# A minibinder against an Aerococcaceae acyl-CoA thioesterase

Our target is an acyl-CoA thioesterase from Aerococcaceae: MIFEYEHLIQFYETDAMRIVHHSNYLRWFEEARLVWLSDIGYSYKQMEDEGIMIPVLSAQAEYKQMLAFGSTAIIRLRISHFTPVRMTVEYKVYNKETGDLTTTGSTSHCFLDAETQRPLSLKRKHPDILAAFEKAQADSKED

We start from this 65-residue minibinder: QFIDDLKYEYTYNLTDSKDENAPPGVTVVILELFPLSEKEVEKEAKRLAKKHGLKRAFIRTEERN

The two are predicted to dock like this:
Amino acid sequence: MIFEYEHLIQFYETDAMRIVHHSNYLRWFEEARLVWLSDIGYSYKQMEDEGIMIPVLSAQAEYKQMLAFGSTAIIRLRISHFTPVRMTVEYKVYNKETGDLTTTGSTSHCFLDAETQRPLSLKRKHPDILAAFEKAQADSKED
Amino acid sequence: QFIDDLKYEYTYNLTDSKDENAPPGVTVVILELFPLSEKEVEKEAKRLAKKHGLKRAFIRTEERN
Repeated sequence: MIFEYEHLIQFYETDAMRIVHHSNYLRWFEEARLVWLSDIGYSYKQMEDEGIMIPVLSAQAEYKQMLAFGSTAIIRLRISHFTPVRMTVEYKVYNKETGDLTTTGSTSHCFLDAETQRPLSLKRKHPDILAAFEKAQADSKED
Repeated sequence: QFIDDLKYEYTYNLTDSKDENAPPGVTVVILELFPLSEKEVEKEAKRLAKKHGLKRAFIRTEERN
């Protein structure tokens, strides 16, 4: 199953030409990740309550076609790389109305202990969360 | 897990055109938590241009906030 997040493009996300400013795509990636975490059973709030932060180390996007006000964006995400200490998420953004792939992107992440803010590994203290992420990665490949 | 925490923005406008004001063929934006060296930026520009089959990149760097 491929995870999809649907975002109705808002007027305030666009410039005078009604073109979406590139910074909004990165915010959509964040929204998609938050919904995706909830869907796999571990919302971001639950992760923090269990003592885990998941900061973004880097983000990138490649813009091939513009999106404009009046359209809807479909964001597909998958985990492209995962270890107990690092995760990379990849994104594809489609124009819902035309079906065109407009933008690709990725974000990289680590896991931090929420109290100490030091790097942590999911393997020892969070085996259930590790298993959920591994399953989510495997499930994204089947489509 | 917030994009707004990434302070360093690198925009690579990939193109065959020598005119930096011409619309690029592909635009790539990369956000980093820590600044990249000039060497790292130039290496990435060459990699991206080659990946997209374009001759050059015009690079803009910004510190956000």

The site lies along a target strand running from Leu57 to Tyr63, with the helical residues His22, Leu26, Glu30 and Arg33 nearby. The binder lays its second strand alongside, so that its Thr27, Val29 and Leu31 form backbone hydrogen bonds with the target's Tyr63, Ala61 and Ala59. The binder's N-terminal loop reaches the helical part of the site, and its first helix offers Lys51 and His52 to target Glu62.

Nothing here rests on measurement: every structure and every effect is predicted. Each mutant is made from the best design so far, which we call the parent, and is compared with it.

1. The mutant T27A, I30V, L31R seems, by prediction, to bind about as strongly as the parent. All three positions lie on the binder's second strand. Ala27 and Arg31 keep the backbone bonds to target Tyr63 and Ala59, and Val30 still rests against target Gln60. Arg31 even preserves the contact with target Leu26, perhaps because the hydrocarbon stem of arginine can stand in for leucine. We keep the parent.

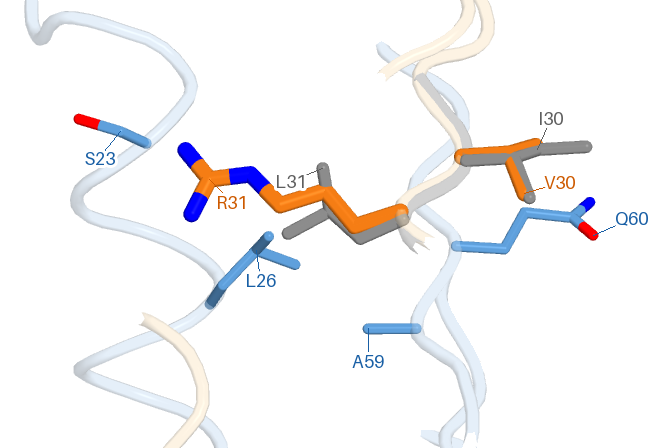
L31R and I30V are shown near target Leu26, Ala59 and Gln60, with old side chains in gray, new ones in orange and target residues in blue. Only one of the repeated predictions is pictured each time, with dashes for its possible hydrogen bonds; the description keeps to bonds found in a majority of the models.

2. We can label D4Q as affinity-neutral in the prediction. Asp4, in the binder's N-terminal loop, forms a salt bridge with target Arg27, whereas the uncharged glutamine finds no lasting partner. Binder Leu6 meanwhile picks up target Leu57. The salt bridge apparently contributes little, and the parent stays.

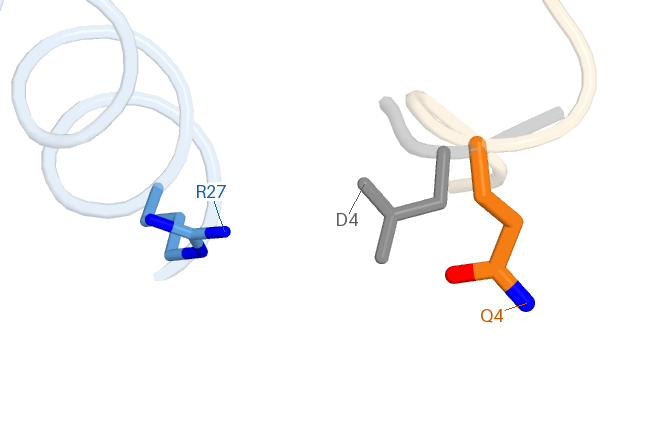
D4Q is shown with target Arg27.

3. Built from the parent, the mutant F2S, I3L, L33V is predicted to be neither stronger nor weaker. These are all binder loop positions. Ser2 gives up a marginal contact with target Glu30 and Val56. Leu3 still meets target Leu26 but loses the backbone hydrogen bond to Glu30, and Val33 trades a backbone bond with target Leu57 for packing against it. Binder Asp4 also loses its salt bridge. The loops seem tolerant, but we carry nothing forward.

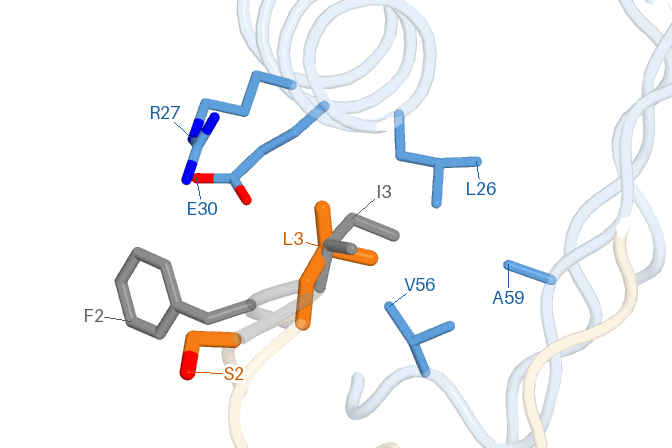
I3L and F2S are shown with target Leu26, Arg27, Glu30 and Val56.

4. The computed verdict on I3N is unchanged binding. Binder Ile3 lies against target Leu26 and bonds through its backbone to Glu30. Asparagine keeps the Leu26 contact and hydrogen-bonds to that residue's backbone instead. Elsewhere, binder Leu6 gains target Leu57, while binder Asp4 loses Arg27. These small exchanges may simply cancel, and the parent stands.

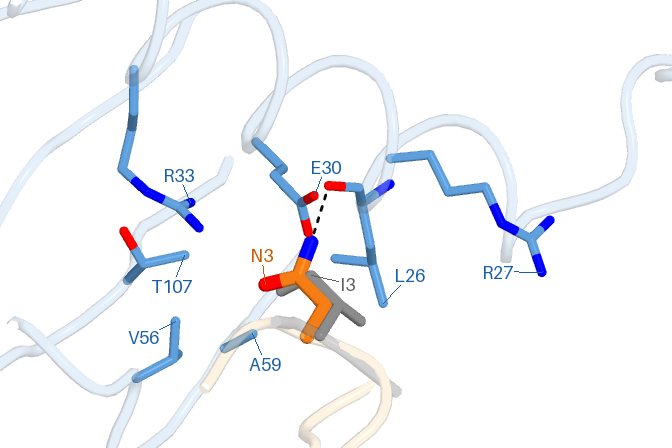
I3N is shown among target Leu26, Arg27, Glu30, Arg33 and Val56.

5. Against the parent, the mutant F2K, V28I, E32S is expected to lose on binding. Yet binder Lys2 only grazes target Glu30 and Val56, as phenylalanine does. On the second strand, Ile28 keeps valine's contact with target Glu62, and Ser32 remains at the fringe of target Leu57 and Ser58. The contacts do not explain the loss, and we discard all three substitutions.

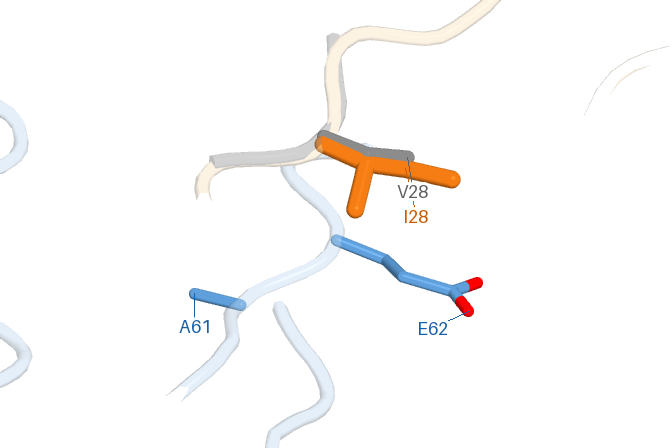
V28I is shown with target Ala61 and Glu62.

6. Applied to the parent, I30H is predicted to be binding-neutral. Histidine leans on target Gln60 just as isoleucine does. Recall that valine does so too in mutant 1, so this position on the binder's second strand seems undemanding about size and polarity. We keep Ile30.

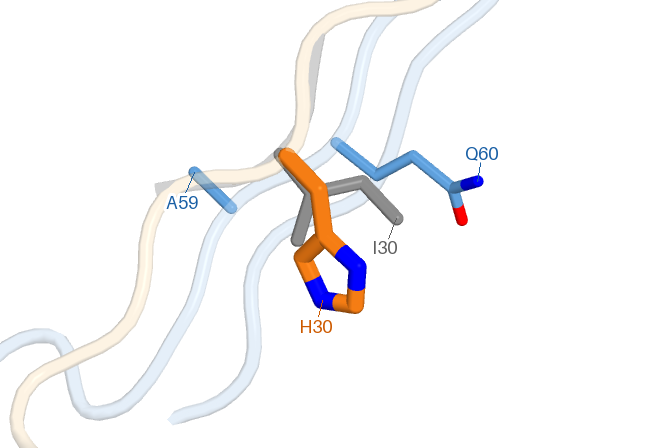
I30H is shown with target Ala59 and Gln60.

7. The mutant E9M, V26A, K51F appears in the modelling to bind far less strongly than the parent. In the parent, Glu9 on the first strand and Val26 on the second just brush target His22 and Tyr63, respectively, while Lys51 forms a salt bridge with target Glu62. The mutant cannot be placed reliably on the target, so we have no new contacts to inspect. Phenylalanine cannot make that salt bridge, but any of the three substitutions could be responsible. None is kept.

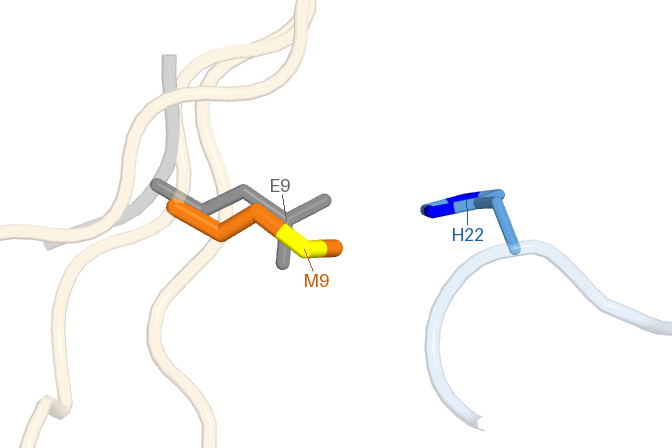
E9M is shown with target His22.

8. We can label T27M as strongly affinity-enhancing in the prediction. Binder Thr27 contributes a backbone bond to target Tyr63. Methionine keeps that bond and also settles against both His22 and Tyr63 of the target. Its long, flexible, sulfur-containing side chain suits aromatic rings, and plausibly reaches a surface that threonine cannot. Farther along, binder Leu6 gains target Leu57, and binder Leu31 now presses on Ala59. This mutant becomes the parent.

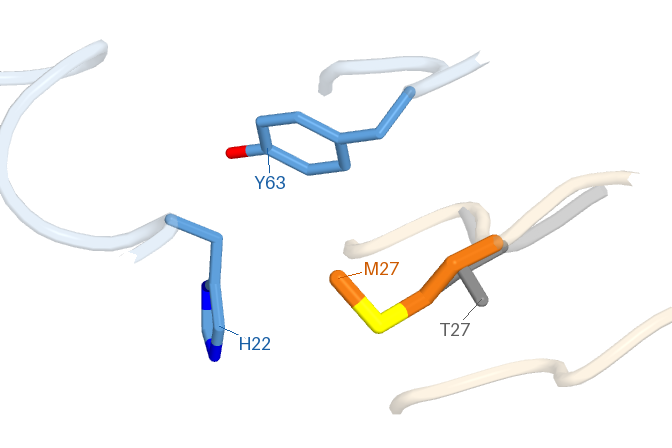
T27M is shown with target His22 and Tyr63.

9. Built from this new parent, the mutant V29S, L33N is computed to be neither stronger nor weaker. Binder Ser29 keeps the backbone bond to target Ala61 but loses valine's packing against His22 and Tyr63. In the following loop, Asn33 largely lets go of target Leu57, and binder Leu6 and Leu31 shed some packing too. A new hydrogen bond from binder Glu9 to target His22 may partly compensate. The parent is unchanged.

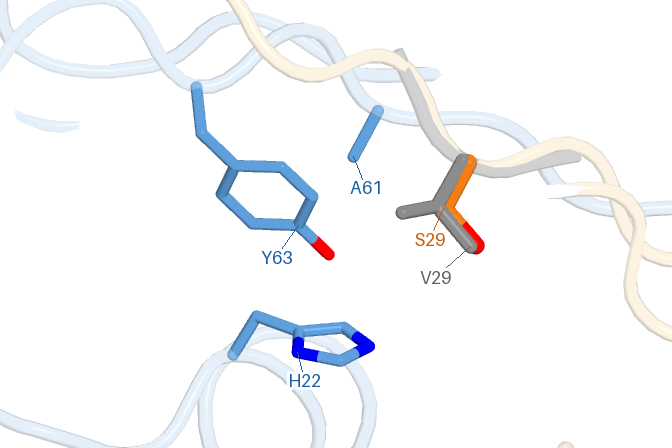
V29S is shown with target His22, Ala61 and Tyr63.

10. The predicted verdict on E9K, M27K, V29L is greatly reduced binding. In the parent, Met27 and Val29 both cover target His22 and Tyr63, and Glu9 sits at the edge of His22. No trustworthy complex emerges for the mutant. Two new lysines and a larger residue at 29 may be more than this aromatic patch accepts, though we cannot separate their effects. We stay with the parent.

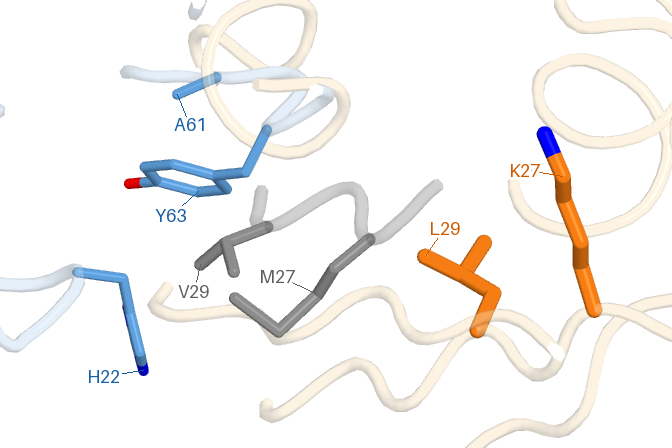
V29L and M27K are laid onto the parent's pose, with target His22, Ala61 and Tyr63.

11. Against the parent, the mutant M27L, E32L, R60Q is expected to lose heavily on binding. Again, its position on the target is too uncertain to read. The parent's Glu32 only skims target Leu57 and Ser58, and its Arg60, on the third strand, only skims His22. Suspicion therefore falls on position 27, where branched leucine may fit target His22 and Tyr63 less well than methionine. The other substitutions could matter too, and all are dropped.

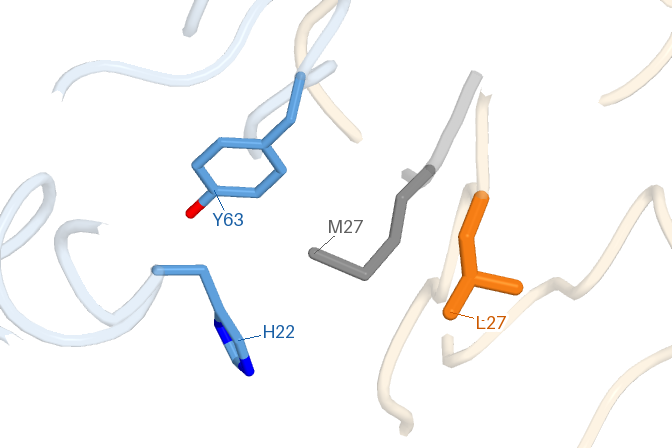
M27L is laid onto the parent's pose, with target His22 and Tyr63.

12. Applied to the parent, the pair I3N, G25P is predicted to favor binding. Binder Asn3 replaces packing against target Leu26 with a hydrogen bond to its backbone, and binder Asp4 loses its salt bridge to Arg27. Pro25, in the loop before the second strand, lightly touches target Tyr63 as well as Lys64, which glycine already grazes. Since I3N alone is neutral in mutant 4, we might suspect that proline helps by stiffening the loop. That test uses a different parent, however, so the credit stays with the pair, and both go forward.

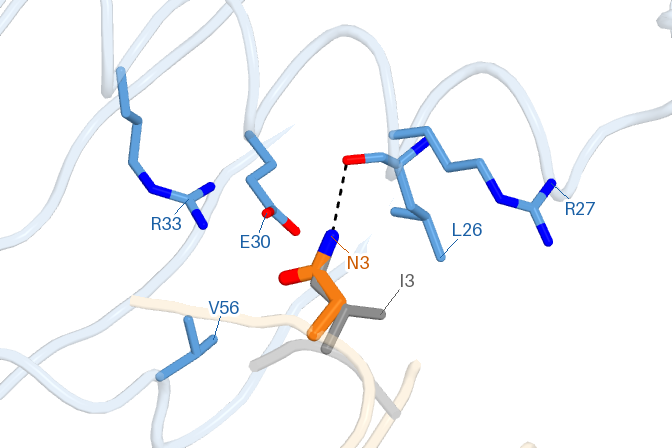
I3N is shown with target Leu26, Arg27, Glu30, Arg33 and Val56.

13. The mutant V28H, E32K, E63K seems, by prediction, to bind about as strongly as the parent. Binder Val28 simply rests on target Glu62, whereas histidine adds hydrogen bonds to Gln60 and Glu62. Binder Lys32 hardly reaches target Ser58, and binder position 63, on the third strand, has no stable contact before or after. Binder Val26 and His52 close in on Glu62, while Ile30 leaves Gln60. Extra hydrogen bonds need not bring a net gain, and the parent stays.

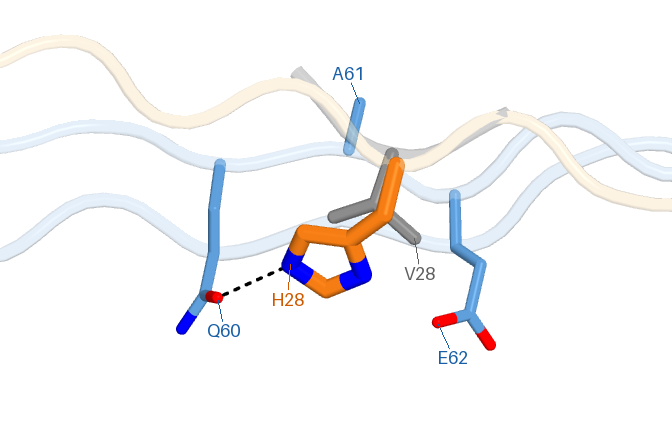
V28H is shown with target Gln60, Ala61 and Glu62.

14. We can label V28H, E32K, H52N as affinity-enhancing in the prediction. Binder His28 again bonds to target Gln60 and Glu62, Lys32 stays peripheral, Val26 gains Glu62 and Ile30 loses Gln60. On the binder's helix, Asn52 keeps histidine's hydrogen bond to Glu62, while Lys51 loses its salt bridge. This mutant differs from mutant 13 only in having H52N and lacking E63K. The smaller asparagine may share Glu62 more comfortably with His28, or E63K may carry a hidden cost. We adopt all three substitutions.

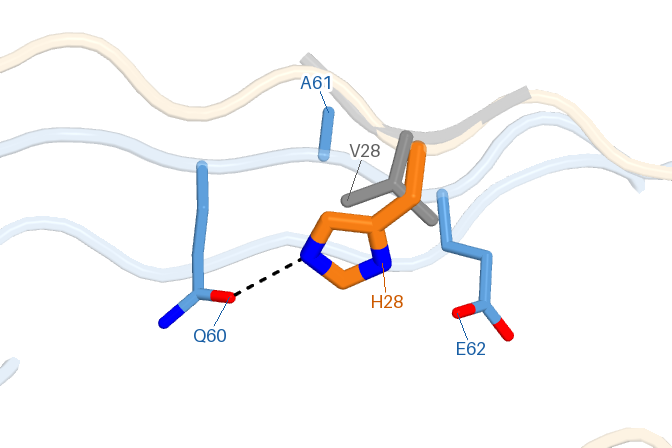
V28H is shown beside target Gln60, Ala61 and Glu62.

15. Built from that parent, L33I is modelled as neither stronger nor weaker. Either side chain at this binder loop position lies against target Leu57, as we might expect of two hydrophobic isomers. Binder Lys51 regains its salt bridge to target Glu62, while binder Asn3 loses its bond to the backbone of target Leu26. We retain leucine.

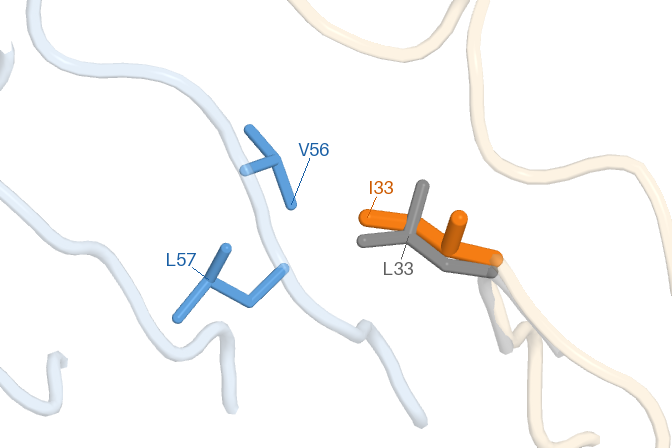
L33I is shown with target Val56 and Leu57.

16. The computed verdict on M27E, V29Q, L31M is greatly reduced binding. All three second-strand positions keep their backbone bonds, and Met31 covers target Leu26 and Ala59 as leucine does. Glu27 and Gln29 keep their packing and even add hydrogen bonds to target His22 and Tyr63, respectively. Binder Ile30 and Lys32 gain contacts, while Val26 loses target Lys64. The contacts alone hardly explain such a drop. One possibility is that stripping water from a charge and an amide costs more than the new bonds repay. We keep the parent.

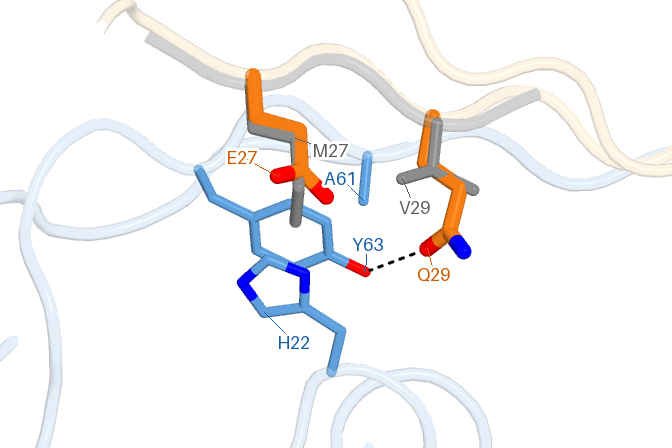
V29Q and M27E are shown with target His22, Ala61 and Tyr63.

The best design overall is mutant 14, with this sequence: QFNDDLKYEYTYNLTDSKDENAPPPVMHVILKLFPLSEKEVEKEAKRLAKKNGLKRAFIRTEERN

It carries I3N, G25P, T27M, V28H, E32K and H52N. It is predicted to bind far better than the starting design, and its interface is modelled with confidence.

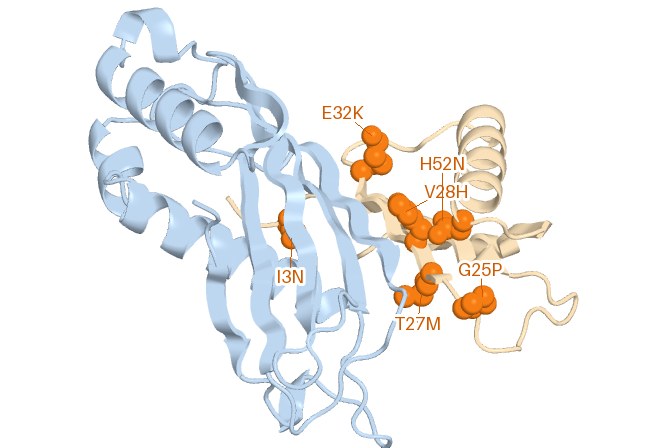
The whole final complex is shown with the target in pale blue, the binder in pale orange and the side chains that differ from the start as orange spheres.

So what does this target want? The predictions favor a binder strand paired with the target's own, through backbone bonds from binder positions 27, 29 and 31 to target Tyr63, Ala61 and Ala59. Their clearest preference is methionine at 27, lying against target His22 and Tyr63, the only substitution that shows a gain by itself. Nonpolar Val29, Leu31, Leu33 and Leu6 complete the binder's packing, although the first three each accept some replacements.

Around target Gln60 and Glu62, the predictions favor hydrogen-bonding side chains, with binder His28 and Asn52 arriving together with Lys32. In the binder's loops, they favor Asn3 paired with Pro25. Binder position 30 looks permissive, and the salt bridges from Asp4 and Lys51 appear dispensable. What they argue against is reworking the face that meets target His22 and Tyr63: every mutant that replaces Met27, whether with lysine, leucine or glutamate, is predicted to bind far worse, though each carries other substitutions as well.